The target was a lysozyme inhibitor LprI-like N-terminal domain-containing protein.

Target sequence: MHHQPWIFGLAVTLLLGVGGGSSAARAAPLDCSHIELSEQVDRCAQQDKERADNALNQSYQALLERVHNLYPRSLLQEQEYLGKLKNAQRAWIKYRDSTCVLEAFEVAPGKPAHVTLINRCVTRLSNERSRYLEQLLPQ

Starting nanobody, numbered sequentially like the target: DVQLVESGGGLVQPGGSLRLSCAASESIVSTSSMAWYRQGPGEQRELVAVIYRSGSTGYADSVKGRFTISRDNAKNMVYLLMSNLRPEDTAVYYCNRYIGDPWGQGTQVTVSS

All structures, and all gains or losses in binding, were computed rather than measured.

## Candidate 1

T31N/Y52D/Y59N sharply reduced predicted binding, and the nanobody could no longer be placed reliably on the target. In the starting design, Y52 in CDR2 lay against target E65 and H68 and hydrogen-bonded to H68 and E78. Aspartate removed that ring and introduced a negative charge near two glutamates, a plausible cause. Binder T31 had made a backbone hydrogen bond to target N57, while Y59 only grazed target L75.

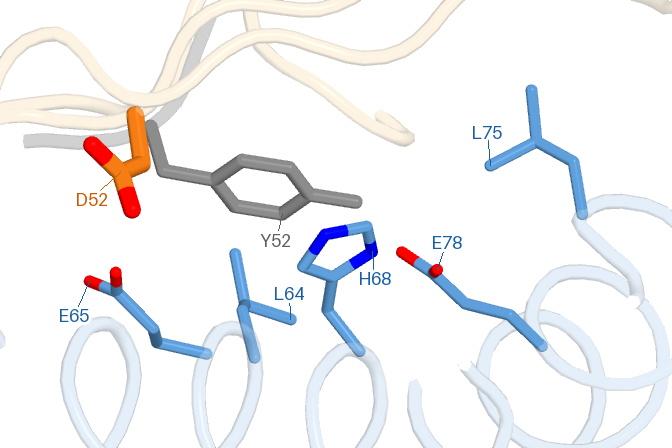
Y52D, laid onto the earlier pose near target E65, H68 and E78, with the old side chain gray, the new one orange and target residues blue. Here and below, any dashes link polar atoms that lie close in one sampled model; the discussion ignores those that don't recur across predictions.

## Candidate 2

The predicted effect of S33H/S54K was strongly negative. In CDR1, H33 still hydrogen-bonded to target Q61 and added packing against Q61 and L64, while K54 in CDR2 traded serine's hydrogen bond to target E65 for a salt bridge. Both looked reasonable locally, but the pose shifted and binder T31 lost its bond to target N57. The larger side chains may have displaced the loops.

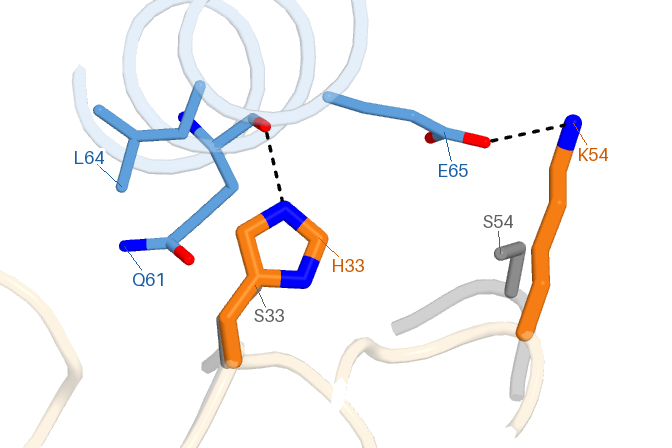
S33H and S54K beside target Q61, L64 and E65.

## Candidate 3

With S32N/R53H/Y98A, predicted binding fell steeply. Binder N32 gained a hydrogen bond to target Q61, and H53 packed there as arginine had. Alanine at 98 in CDR3, however, gave up tyrosine's hydrogen bond to target E78 and its packing on L82. The nanobody moved, picking up contacts elsewhere but breaking the salt bridges from its D101 to target K86 and R90. Losing the ring was the likeliest cause, though it was not tested alone.

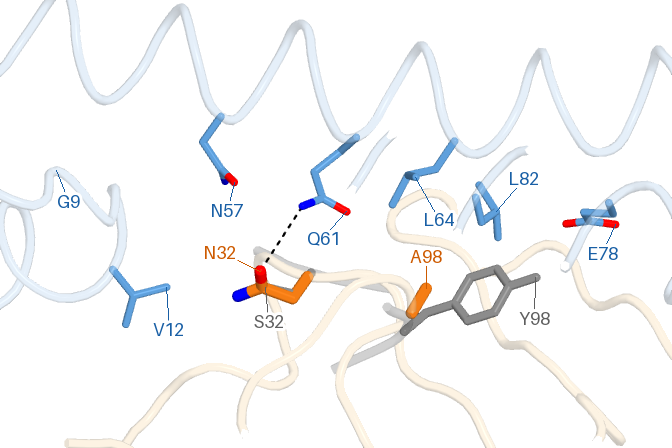
Y98A and S32N, with target Q61, L64, E78 and L82.

## Candidate 4

Y52V/I99V greatly reduced predicted binding and left no trustworthy model of the complex. Valine had neither the reach nor the hydroxyl that linked binder Y52 to target H68 and E78. In CDR3, it also shortened I99, which had rested on target L82 and K86. Both substitutions remained hydrophobic, suggesting that hydrophobicity alone was not enough.

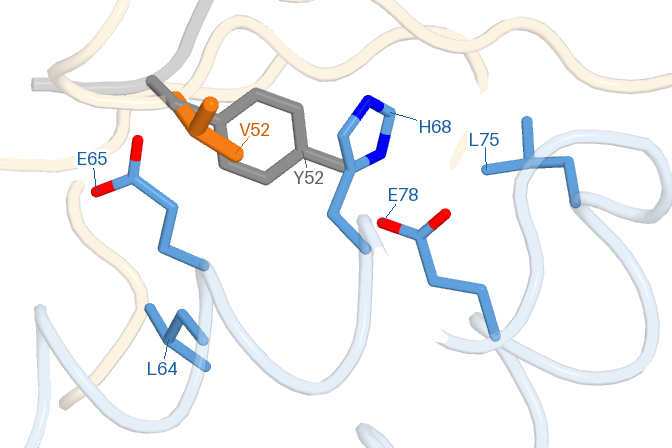
Y52V near target L64, E65, H68, L75 and E78.

## Candidate 5

S32Y/S56N improved predicted binding and became the current lead. Both serines had sat at the margin of the interface, S32 brushing target Q61 and S56 brushing target E65. The Y32 ring now packed against N57 and Q61, and the longer N56 reached E65 with a hydrogen bond. The gain probably came from putting underused positions to work, although the share of each was unknown.

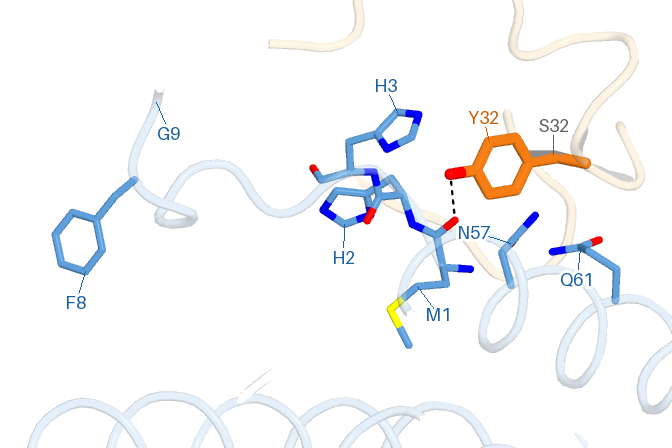
S32Y beside target N57 and Q61.

## Candidate 6

For V50F/G100Y, the predicted effect was large and negative. Both replaced residues had made little contact. Now F50 in CDR2 packed on target H68 and L75, and Y100 in CDR3 on target W6. But the pose changed: binder Y52 lost its hydrogen bond to H68, and Y98 its packing on target E78, despite a new bond to Q79. The added bulk seemed to disturb better contacts than it supplied.

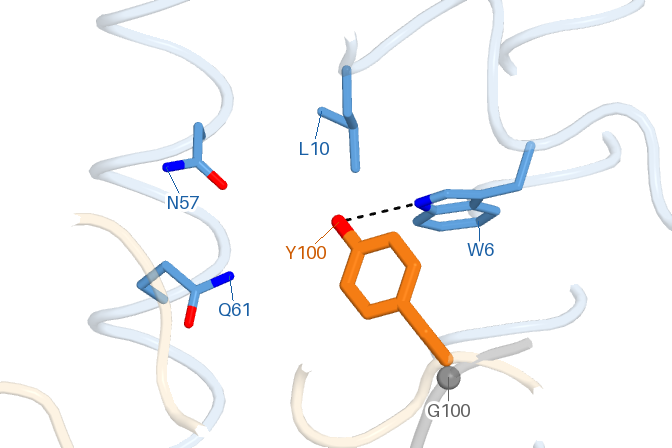
G100Y with target W6, L10, N57 and Q61.

## Candidate 7

Predicted binding was much reduced by Y32W/Y52R, with no dependable pose remaining. Tryptophan enlarged the ring that had rested on target N57 and Q61. Arginine might have been expected to suit target E65 and E78, but its flexible chain was probably a poor replacement for the flat Y52 ring, which in the current lead packed on target L64, E65 and H68.

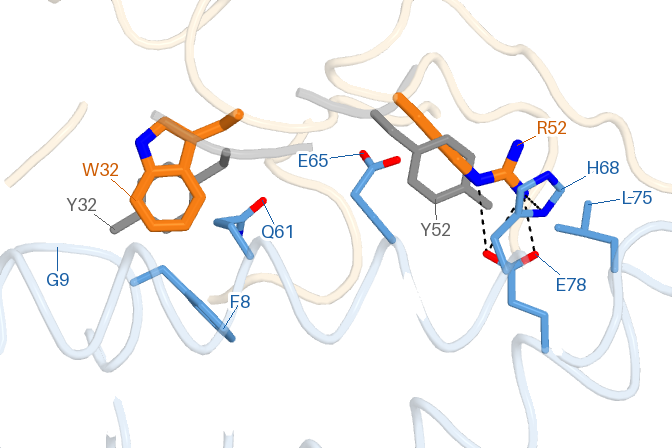
Y32W and Y52R, with target Q61, E65, H68 and E78.

## Candidate 8

T31Y/Y98K also had a strongly negative predicted effect, leaving the nanobody's position uncertain. Binder T31 had bonded to target N57 through its backbone, so a larger side chain offered no obvious benefit. Binder Y98 had hydrogen-bonded to target E78 while packing on E78 and L82. Lysine could in principle pair with the glutamate, but would be unlikely to cover the leucine as well.

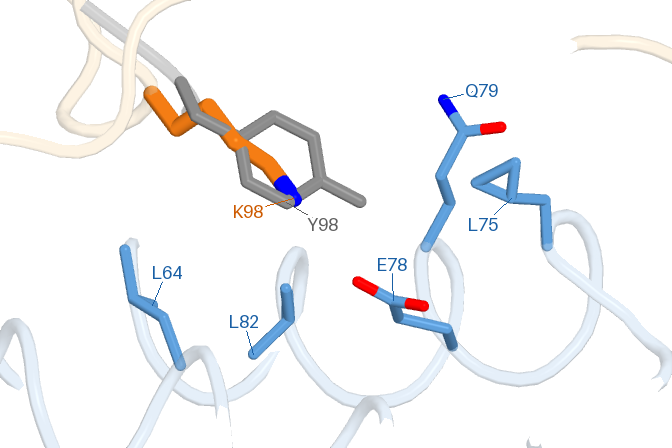
Y98K, laid onto the earlier pose near target E78, Q79 and L82.

## Candidate 9

Y32N/I99F left predicted binding essentially unchanged, and the current lead was kept. Binder N32 hydrogen-bonded to target N57 and Q61, where tyrosine had only packed. F99 extended isoleucine's contact with target L82 and K86 to Q79 and G83, and the G100 backbone bonded to K86. In the shifted pose, however, binder S33 lost a hydrogen bond to Q61 and N56 its bond to target E65, so gains and losses apparently cancelled.

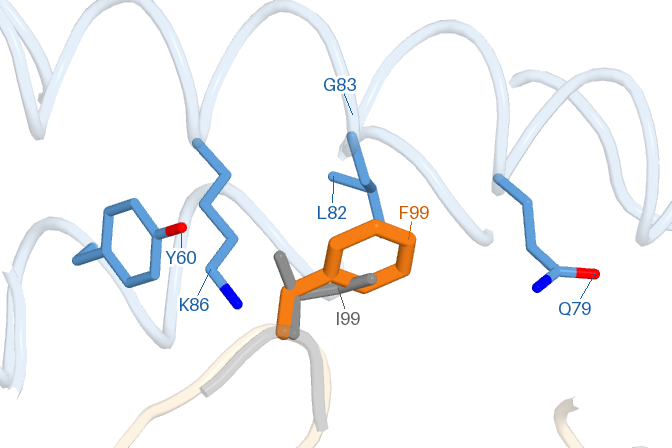
I99F near target Q79, L82, G83 and K86, with the old binder laid onto the new pose.

## Candidate 10

Y52L/N56S/G100P reduced predicted binding by a wide margin. Binder L52 still packed on target E65 and H68 but could not hydrogen-bond to H68 or E78, and the return to S56 removed a bond to E65. P100 found packing on target K86, Q89 and R90, yet as the pose moved, binder Y32, Y98 and I99 each lost some packing while gaining or keeping other contacts. Nonpolar contact seemed a poor exchange for those hydrogen bonds.

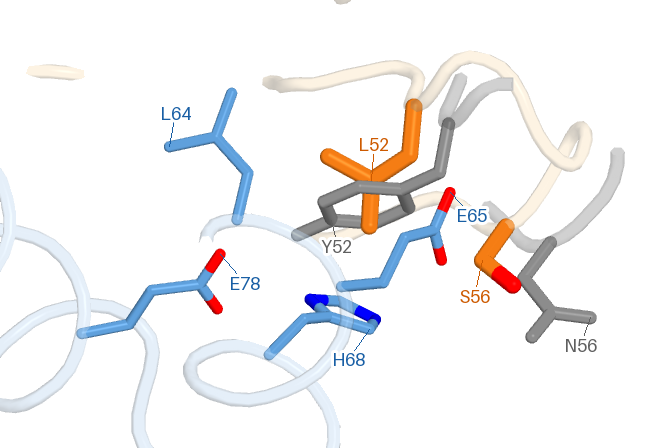
Y52L and N56S beside target L64, E65, H68 and E78.

## Candidate 11

With R53L/I99M/G100E, predicted binding improved, and this candidate took over as the current lead. Binder L53 packed on target Q61 as arginine had. M99 kept the contact with target L82, reached Q79 and made a backbone hydrogen bond to K86. E100 formed a salt bridge with target R90, where glycine had offered no side chain, while binder D101 gave up its bridges to K86 and R90 in the adjusted pose. CDR3 may simply have fitted this helix better, but no substitution could be credited separately.

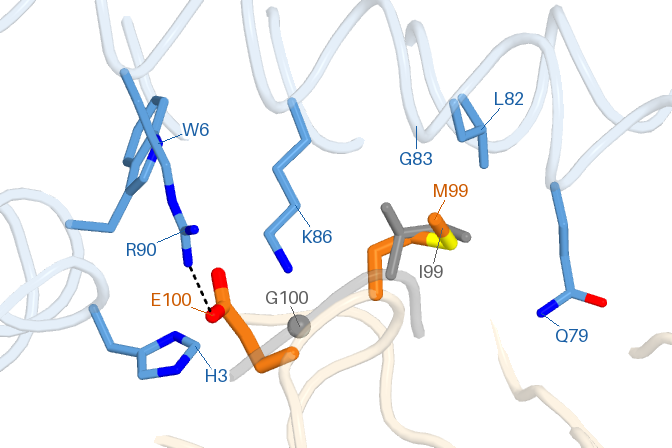
I99M and G100E, with target Q79, L82, K86 and R90.

## Candidate 12

The predicted effect of L53Y/M99I/E100N was negative. Binder Y53 still packed on target Q61, but I99 lacked methionine's contact with target Q79 and the backbone bond to K86. Neutral N100 made a hydrogen bond to target R90 in place of the salt bridge, and binder Y52 slipped off target L64. Binder D101 regained its bridge to K86, apparently without making up the difference.

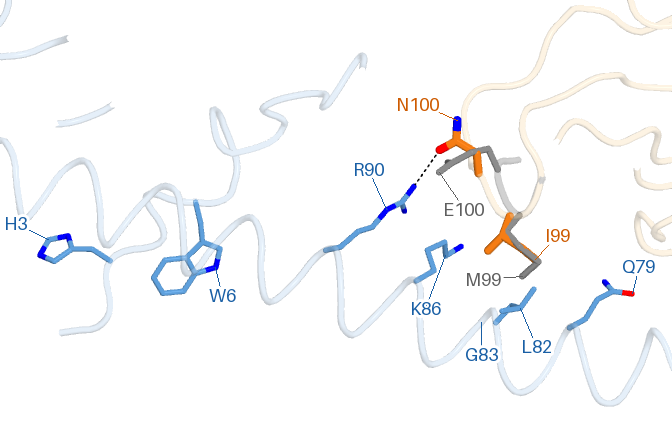
M99I and E100N near target Q79, L82, K86 and R90.

## Candidate 13

S33Q/D101T lowered predicted binding. Like histidine before it, glutamine at 33 hydrogen-bonded to target Q61 and packed on Q61 and L64, and again the pose shifted. Binder Y32 regained packing on target N57, but Y52 lost target L64 and M99 lost Q79. T101 made no consistent contact, whereas aspartate had lain against target H3. The recurring movement suggested that position 33 had little room to spare.

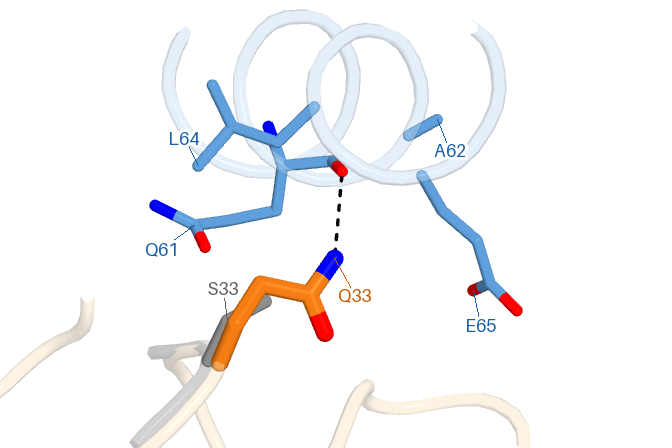
S33Q beside target Q61, A62, L64 and E65.

## Candidate 14

Predicted binding was about the same with L53I/D101N, so the current lead stayed. Binder I53 packed on target Q61 just as leucine had, and N101 only skimmed target H2 instead of resting on H3. The pose shifted, with binder Y32 gaining target N57 and M99 losing Q79. With E100 paired to target R90, the charge at 101 appeared dispensable.

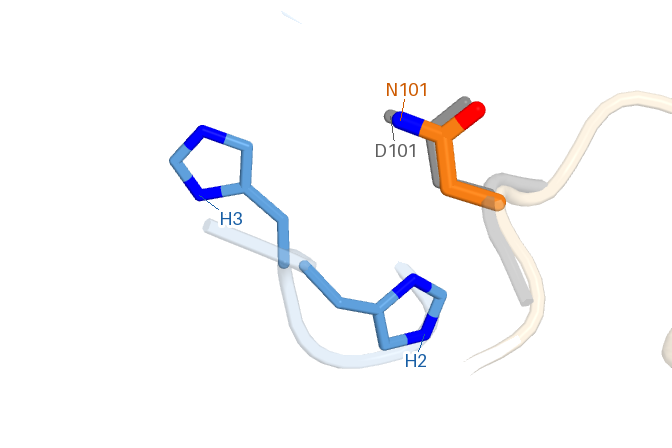
D101N near target H2 and H3.

## Candidate 15

S33Y/Y52M caused a large drop in predicted binding and yielded no credible pose. Tyrosine put a bulky ring where the binder's small serine had hydrogen-bonded to target Q61. Methionine at 52 could offer packing, but not the hydroxyl that had engaged target H68 and E78. Either substitution could have been responsible.

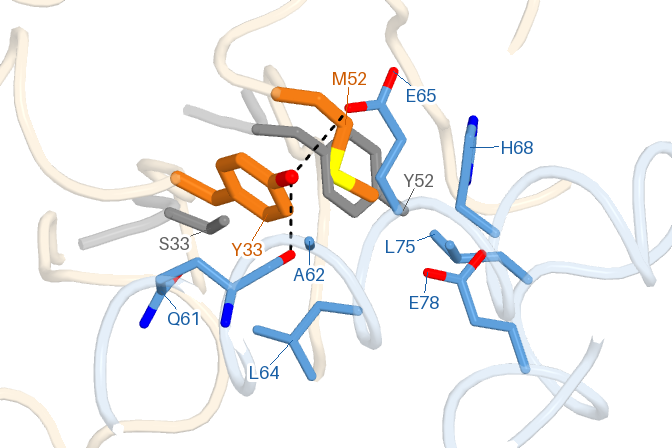
Y52M and S33Y, with target Q61, L64, H68 and E78.

## Candidate 16

For Y52S/M99E, predicted binding was heavily reduced, and no arrangement of the complex was convincing. Serine retained a hydroxyl at 52, but without the ring it was presumably too short to reach the same partners. Glutamate at 99, though near target K86, placed a charge where methionine had covered the hydrophobic target L82.

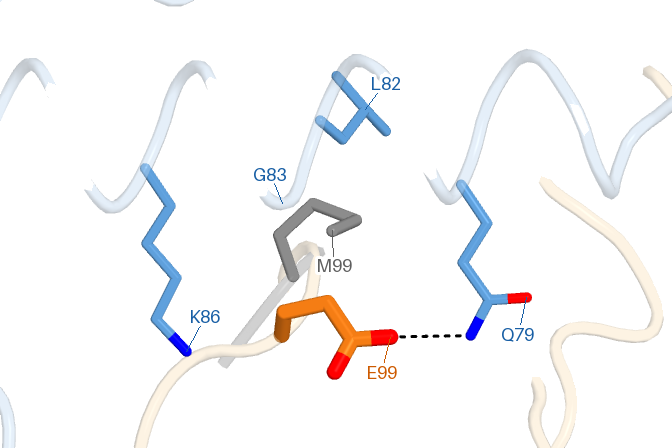
M99E beside target Q79, L82, G83 and K86.

## Candidate 17

S54N/M99W had a markedly negative predicted effect. Binder W99 packed across target Q79, L82, G83 and K86 and hydrogen-bonded to the L82 backbone, though the backbone bond to K86 disappeared. N54 packed on target E65 and now bonded to it through the binder backbone. Elsewhere, binder N56 lost its bond to E65 and framework L47 lost target L75. These modest changes did not fully explain so large a drop.

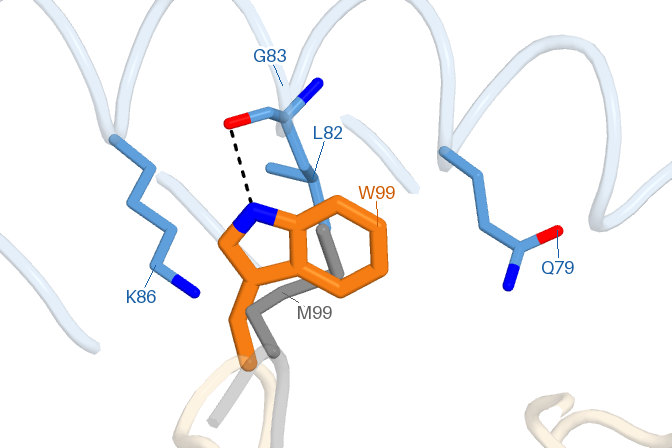
M99W with target Q79, L82, G83 and K86.

## The resulting design

Candidate 11 was the best overall, carrying S32Y/R53L/S56N/I99M/G100E. Its predicted binding was greatly improved over the starting nanobody, and its interface was modelled with confidence.

Final sequence: DVQLVESGGGLVQPGGSLRLSCAASESIVSTYSMAWYRQGPGEQRELVAVIYLSGNTGYADSVKGRFTISRDNAKNMVYLLMSNLRPEDTAVYYCNRYMEDPWGQGTQVTVSS

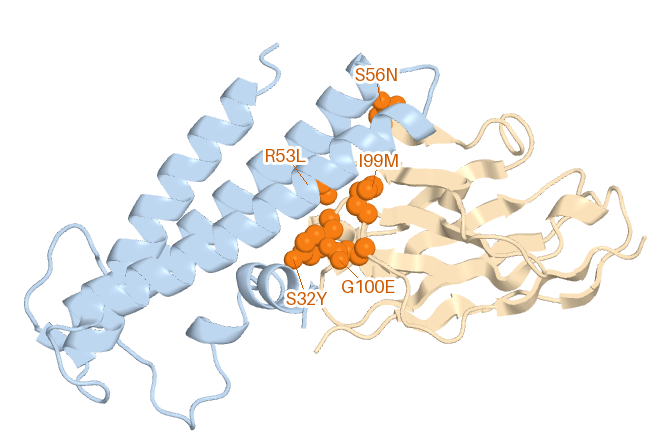
The whole final complex, with the target pale blue, the binder pale orange and side chains that differ from the start as orange spheres.

## What the predictions favored

The predictions favored tyrosines at binder positions 52 and 98, each combining ring packing with a hydrogen bond to target E78. Y52 also engaged target L64, E65 and H68, and Y98 covered L82. Every candidate that replaced either fared much worse, though always with other substitutions present.

Around these, the preferred binder residues were a small serine at 33 for target Q61 and compact polar residues, S54 and N56, for target E65. Binder T31 held target N57 through its backbone, Y32 packed on Q61, and framework L47 rested on L75 and Q79. Position 53 packed on Q61 with every side chain tried and appeared permissive. In CDR3, the best combination was a flexible hydrophobic methionine at 99 against target Q79 and L82 and an acidic glutamate at 100 facing R90, after which the charge at 101 mattered little.

The predictions argued against replacing either central tyrosine, enlarging 33 or 54, pairing aromatics at 50 and 100, or putting glutamate or tryptophan at 99, although each warning rested on combined substitutions. Extra contacts tended to pay off only when the hydrogen bonds of CDR1 and CDR2 stayed in place.